The target is a bacterial DUF488 domain-containing protein: MIYTIGHSSHEPDALLTLLRRHGVTAVADVRSQPYSRRFPHYSRKALKGWLQEQGIAYVFLGRELGGRSADPDHYDETGRVDYGKLAASEPFRSGIDRLRQGMAAYRIALLCAERDPLDCHRGLLIAPRLQEAGVEVGHILADGGLEPHRQTEERLLSLLGLADDLFGEPRAQRLMLAYRRRAEEAAYRKPTGGRP

The starting binder is a nanobody, with both chains numbered sequentially: QVQLVESGGGLVQAGGSLRLSCAASGITFRINAMGWYRQAPGKERELVAGIYIKSGITYYADSVKGRFTISRDNAKNTVYLQMNSLKPEDTAVYYCAAFVKIITILEYWGQGTQVTVSS

Predicted structure:
Amino acid sequence: MIYTIGHSSHEPDALLTLLRRHGVTAVADVRSQPYSRRFPHYSRKALKGWLQEQGIAYVFLGRELGGRSADPDHYDETGRVDYGKLAASEPFRSGIDRLRQGMAAYRIALLCAERDPLDCHRGLLIAPRLQEAGVEVGHILADGGLEPHRQTEERLLSLLGLADDLFGEPRAQRLMLAYRRRAEEAAYRKPTGGRP
Amino acid sequence: QVQLVESGGGLVQAGGSLRLSCAASGITFRINAMGWYRQAPGKERELVAGIYIKSGITYYADSVKGRFTISRDNAKNTVYLQMNSLKPEDTAVYYCAAFVKIITILEYWGQGTQVTVSS
């Protein structure tokens, strides 16, 4: 199983308690921008050093598994990142392969900033691709619980009013539409200030 | 006193257009979905088009895809069915339905409106 966690506004000791509660031994940082002015202890260098002091491995995978891209072809006409194009990219596939290899030796948690996986690429991009690769995913909650990503998918359907089959649409199709609709709200969009 | 009131039916030549309306009143809970169904003489009622109110996601039967468009006006609890390129096979009574989830799904049905497409 791959775990995920959002650092949110947690104090470092609270984050550590959550990681240890679930037996996490490695953190894979999947933030494209691994810097926090508001929470400096979650900037890459500080976080790596602190986790190492606590005996938890750290790897930066923001280039491979981040929610942004340096490739302009990965963006739609509105400047929003296209998760389908990210998932098909070589860096992304390489990042997934690194996670699968690391699972042999580590209990891995993916780290991003957002509290809810449905507000973050960890839930809308990475988790569904891991499931397609045969890897179970669990989201560590702020209360210390674990939400399996399949339950996160039910929550996504409910959020969009698609939980019930009212018109004979297969669940797989409703779920695909739900991911697409949610990504329109949550995925990174380039600033429009210098570029119409 | 939940009521669904259909309007816009009538007689039209093949190739013509009609716009059906369905206004929902007396519903105290948020409507989850609304849809249009039709029943031709001697046939079973079939789904034509549906819309999930919160998301705006739509469904169409294969027989009407590309010709019919469902839309909504959330402020009025009203859905519309724009029917273009009508065929004699589209002749039926058209029913509006509303689906409300509390614990289970509650279904509300209109009385129907006749659509007749002449050749």

All structures and binding outcomes here come from computational prediction, not measurement.

## Trial 1: G50M

Binder G50, in CDR2, only grazes target F167. With methionine there, the design is expected to be a weaker binder, and no reliable complex emerges. A long side chain probably crowds the space F167 occupies. The starting design remains the running best.

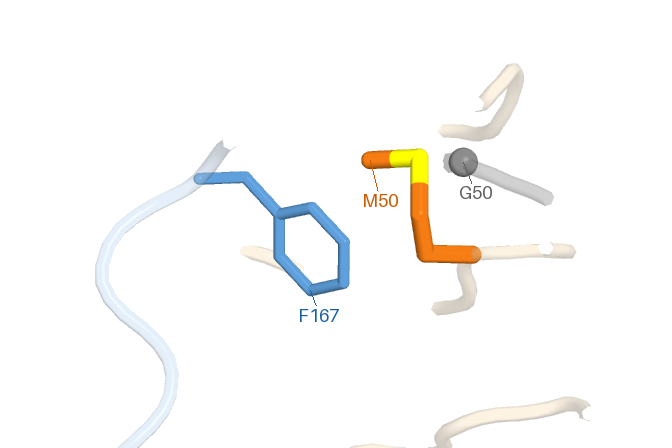
G50M beside target F167, with the old side chain gray, the new one orange and target residues blue. Only one of the repeated predictions is pictured each time, with dashes for its possible hydrogen bonds; the text counts only contacts that most of the models share.

## Trial 2: N32I/S55R

Binder N32, in CDR1, has no lasting target contact, while S55, in CDR2, lies against target L160 and hydrogen-bonds through its backbone to R181. The pair is expected to give a stronger binder and becomes the running best.

I32 now rests on target L166. R55 keeps the serine's contacts and adds a salt bridge to target E185, though it also approaches positively charged R182. Binder K54 shifts its hydrogen bond from the backbone of target L159 to that of S158. Either the hydrophobic contact or the salt bridge could account for the gain.

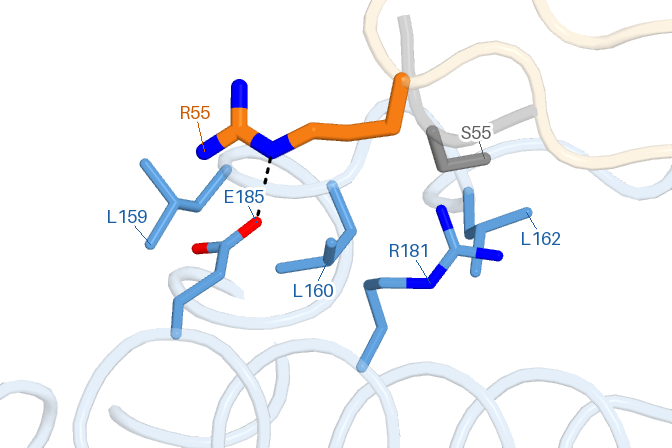
S55R with target L159, L160, L162, R181 and E185.

## Trial 3: A33G

The methyl group of binder A33, in CDR1, contacts target F167. Removing it yields what is expected to be a much stronger binder, the new running best. G33 merely brushes target L166, so its contacts don't explain the gain. Glycine may let the target's L166–F167 loop settle closer, or allow CDR1 a more suitable backbone conformation.

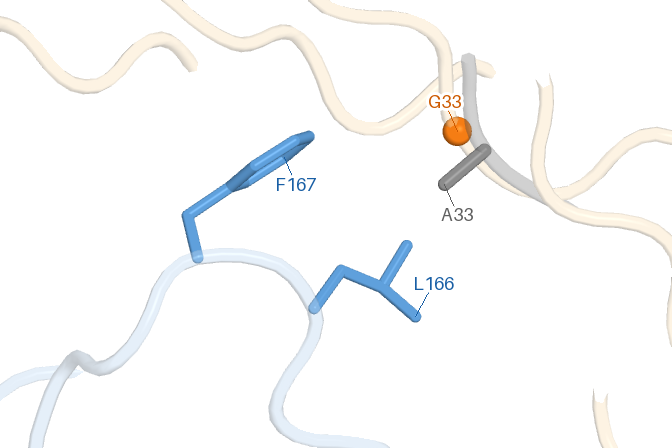
A33G with target L166 and F167.

## Trial 4: F99Y

Binder F99, in CDR3, sits against target L166 and F167. Tyrosine leaves predicted binding about the same and is not kept. It touches the same residues, suggesting that the ring does the work and the hydroxyl is simply tolerated.

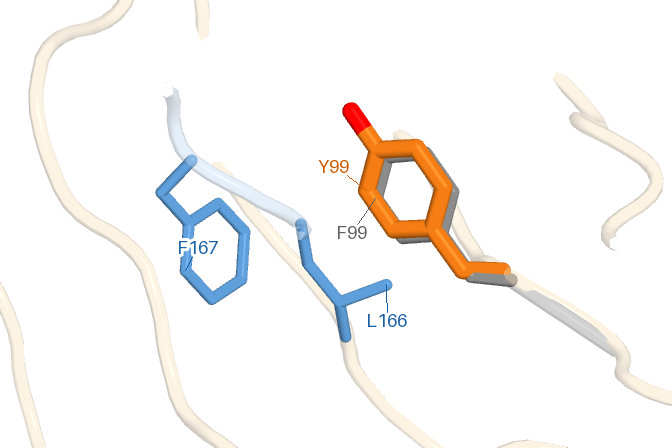
F99Y with target L166 and F167.

## Trial 5: I51M/Y52M/R55E/F99Y

In the binder, I51 grazes target F167, while Y52 contacts L162, L166 and F167 and hydrogen-bonds to the L166 backbone. R55 pairs with target E185, and F99 meets L166 and F167. A much weaker binder is expected, with no dependable placement on the target, and the swaps are dropped.

F99Y was harmless alone, so suspicion falls on the others. Methionine at 52 lacks both ring and hydroxyl, and glutamate at 55 could repel target E185.

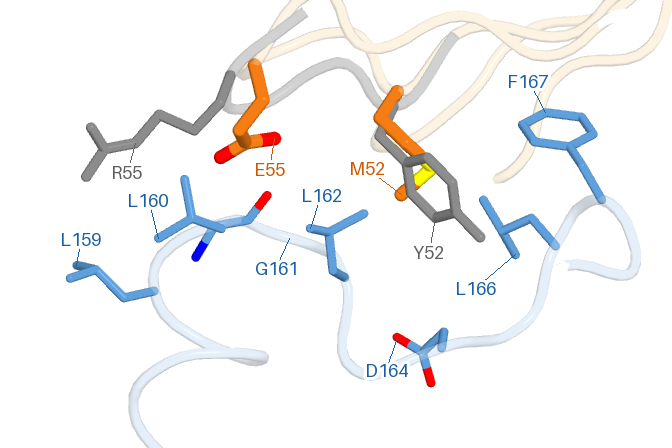
Y52M/R55E with the target stretch around L160, L162, L166 and F167.

## Trial 6: I103R

Binder I103, in CDR3, makes no consistent contact with the target. Arginine is expected to bind about equally well, so the running best stands. R103 also stays clear of the target, which probably explains why such a different side chain matters so little.

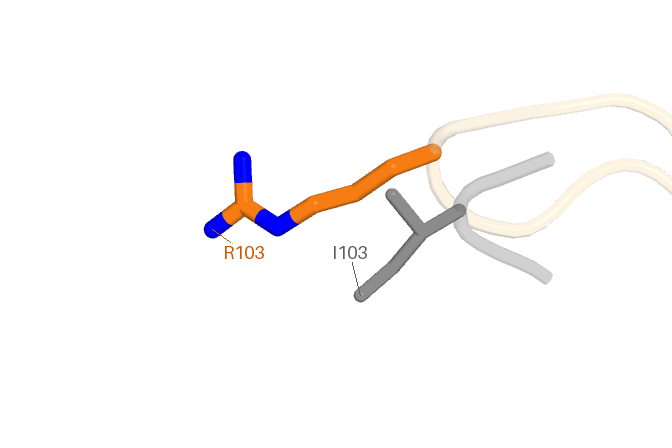
I103R, with no target residue near enough to draw.

## Trial 7: M34K/R55H/I57L/Y59V

Binder M34, in CDR1, skims target F167. In CDR2, R55 pairs with target E185, I57 touches L162, and Y59 lies along F167 and E169. This combination is expected to be a much weaker binder and is set aside.

H55 loses the salt bridge, and V59 no longer reaches F167, while L57 keeps L162 and also meets R181. Position 34 normally faces a nanobody's core, where lysine would be costly. Reduced cover for F167 and a buried charge are both plausible causes, but neither is isolated.

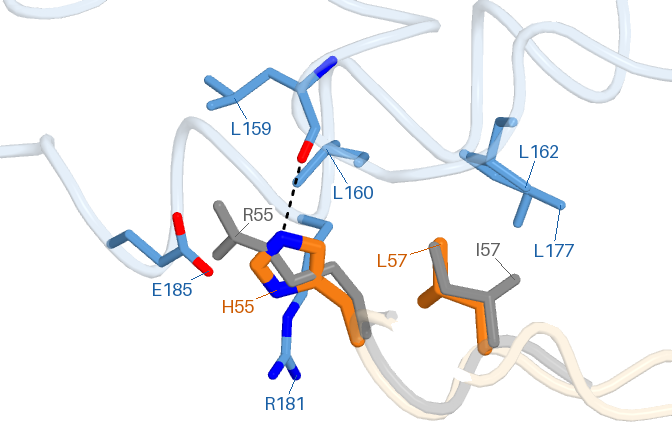
R55H/I57L near target L160, L162, R181 and E185.

## Trial 8: G56D

Binder G56, in CDR2, has no regular partner on the target. Aspartate brings no real change in expected binding and is not adopted. It only just reaches target R181, apparently too peripherally to benefit from the opposite charge.

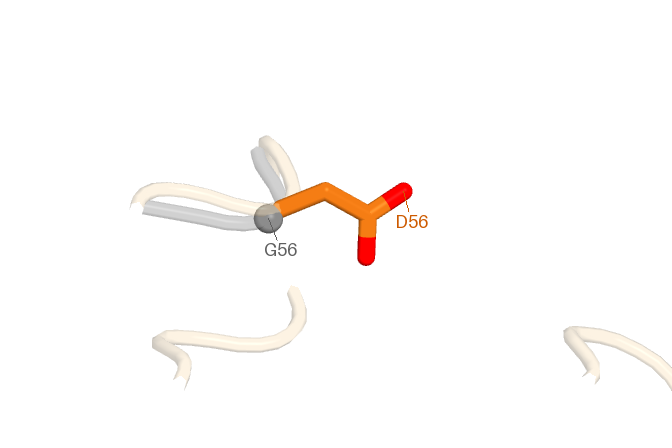
G56D, with no target residue within drawing range.

## Trial 9: R55S

Binder R55 contacts target L160, hydrogen-bonds through its backbone to R181 and pairs with E185, close to R182. Restoring serine leaves predicted binding essentially level, and the running best keeps arginine.

S55 retains the L160 and R181 interactions and adds a hydrogen bond to the L160 backbone. The salt bridge therefore looks dispensable, perhaps because repulsion from R182 offsets it. That points to N32I as the likelier source of the gain in trial 2.

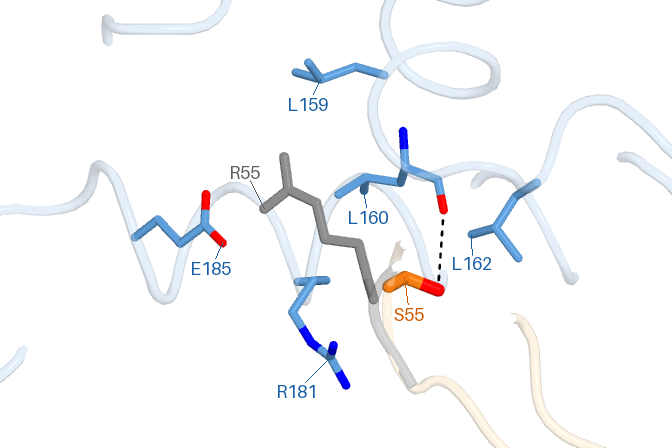
R55S with target L159, L160, R181 and E185.

## Trial 10: G33S/K101P

Binder G33 lightly touches target L166, and K101, in CDR3, forms a salt bridge with target D164. The variant is expected to be a far weaker binder, gives no convincing complex and is discarded. Serine puts a side chain back where even alanine was unfavorable, while proline removes the charge and constrains CDR3. Either could be responsible.

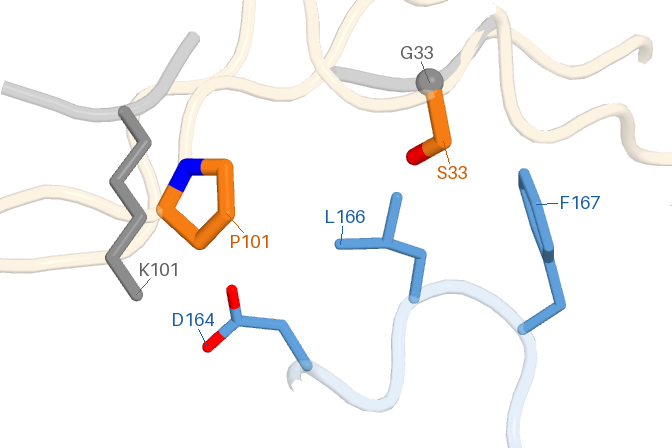
G33S/K101P laid onto the earlier design's pose, with target D164, L166 and F167.

## Trial 11: G56D/F99Y/I103R/E107K

Of these binder residues, only F99 steadily touches the target, at L166 and F167; G56 and the CDR3 residues I103 and E107 do not. Together the swaps are expected to make a stronger binder, and all four enter the running best.

Y99 now hydrogen-bonds to the backbone of target L166, and binder I57 gains contact with L160. D56, R103 and K107 have no lasting contacts. The first three swaps were each neutral alone, so the gain may come from E107K or from the combination. A more positive CDR3 might suit the acidic loop carrying target D164, D165 and E169.

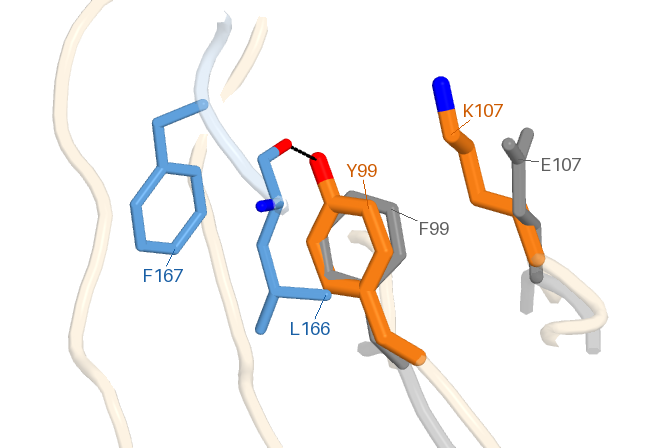
F99Y/E107K with target L166 and F167.

## Trial 12: I32L/G50S/Y52H/Y99F

Binder I32 touches target D164 and L166, and G50 grazes F167. Y52 and Y99 both lie against L166 and F167 and hydrogen-bond to the L166 backbone, with Y52 also bonding to E169. The result is expected to be a much weaker binder, leaving the running best in place.

S50 contacts F167 and bonds to E169, but neither H52 nor F99 bonds to the L166 backbone. Binder L32 and K101 both lose target D164, and Y59 loses F167. The whole target loop seems to sit less well, perhaps displaced by serine or less firmly held by histidine.

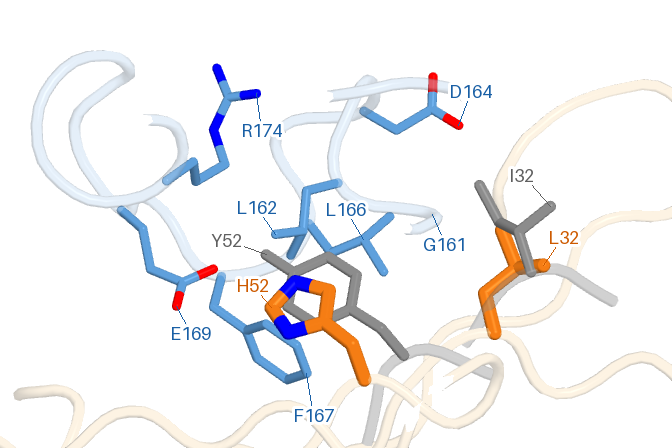
I32L/Y52H near target L162, D164, L166, F167 and E169.

## Trial 13: G50E/Y52H/Y59M/Y99G

Binder G50, Y52, Y59 and Y99 all border target F167, and Y52 and Y59 also meet E169. Expect a far weaker binder from these swaps, which produce no trustworthy complex and are not retained. Replacing three tyrosines probably dismantles the aromatic lining around F167, while glutamate adds bulk and a negative charge near E169.

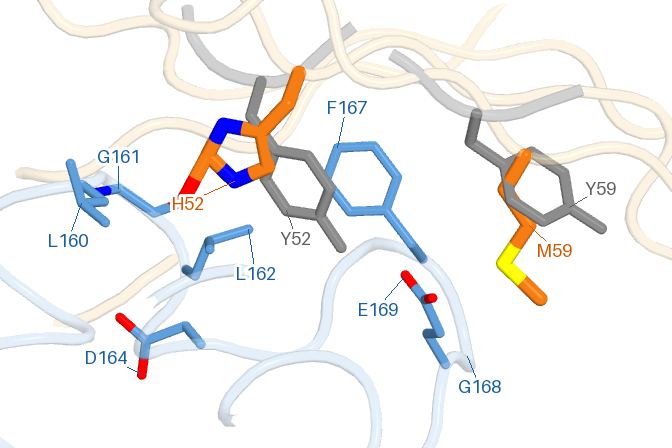
Y52H/Y59M near target L162, D164, F167 and E169.

## Trial 14: I32F/G33D/Y59R/I105V

Binder I32 and, in CDR3, I105 contact target D164 and L166. G33 brushes L166, and Y59 meets F167 and E169. This design is expected to be a much weaker binder, with no well-defined binding mode, so nothing carries forward. Aspartate at 33 is a natural suspect, bringing bulk and charge beside hydrophobic residues, but the other swaps could also disrupt the fit around L166 and F167.

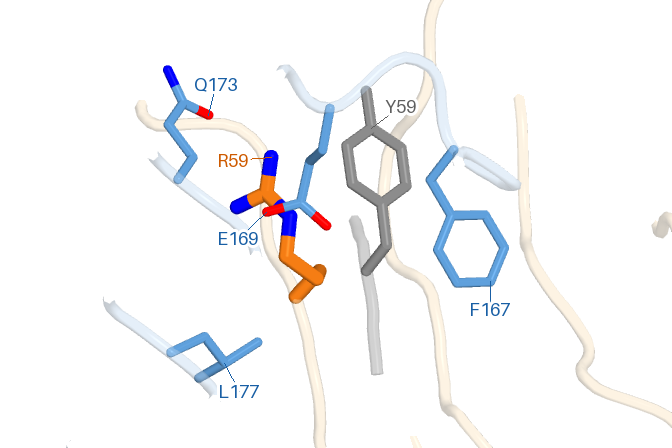
Y59R with target F167, E169, Q173 and L177.

## Trial 15: R55S/Y99F

Binder R55 contacts target L159, L160 and R181 and pairs with E185, while Y99 lies against L166 and F167 and bonds to the L166 backbone. Reverting both is expected to make little difference to binding, and the running best is unchanged.

The salt bridge and Y99's hydrogen bond disappear, as does the bond from binder Y52 to target E169. S55 still holds L160 and R181, and F99 keeps its ring contacts. The lost polar interactions thus seem optional, making Y99's hydrogen bond an unlikely explanation for trial 11.

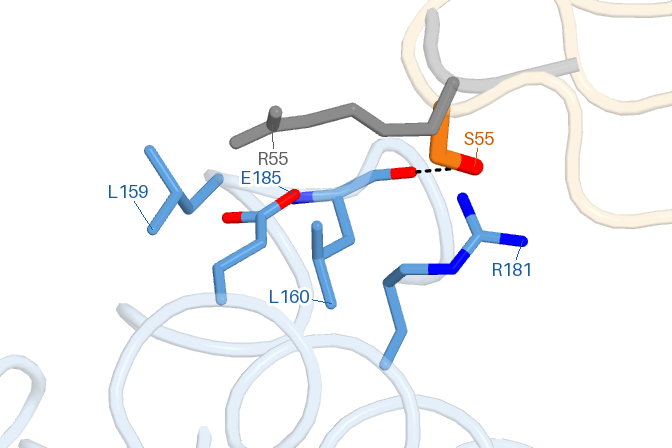
R55S beside target L159, L160, R181 and E185.

## The overall best design

The design from trial 11 carries N32I/A33G/S55R/G56D/F99Y/I103R/E107K. It has a confidently predicted interface and is expected to be a much stronger binder than the start.

Its sequence is: QVQLVESGGGLVQAGGSLRLSCAASGITFRIIGMGWYRQAPGKERELVAGIYIKRDITYYADSVKGRFTISRDNAKNTVYLQMNSLKPEDTAVYYCAAYVKIRTILKYWGQGTQVTVSS

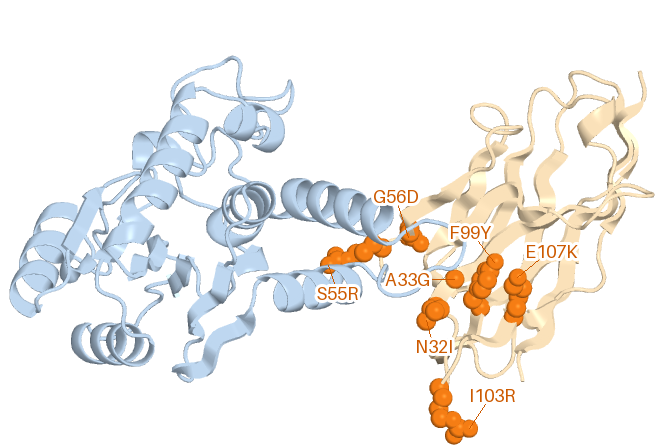
The final complex, with the target pale blue, the binder pale orange and side chains that differ from the start as orange spheres.

## What this target wants

The predictions favor a hydrophobic, largely aromatic cradle for target L166 and F167. Binder Y52, Y59 and either phenylalanine or tyrosine at 99 supply the rings, supported by I32, I105 and framework L47. They also favor leaving room, with glycine at 33 and 50, where single swaps give the clearest evidence.

Around this center, binder K101 pairs with target D164, while K54, residue 55 and I57 cover the S158–L162 stretch and R181. Serine and arginine serve about equally at 55, and positions 56 and 103 tolerate a charge. Lysine at 107 may help indirectly.

The models argue against adding side chains at 33 or 50. They also disfavor replacing Y52, Y59 or K101, although those were only changed alongside other residues.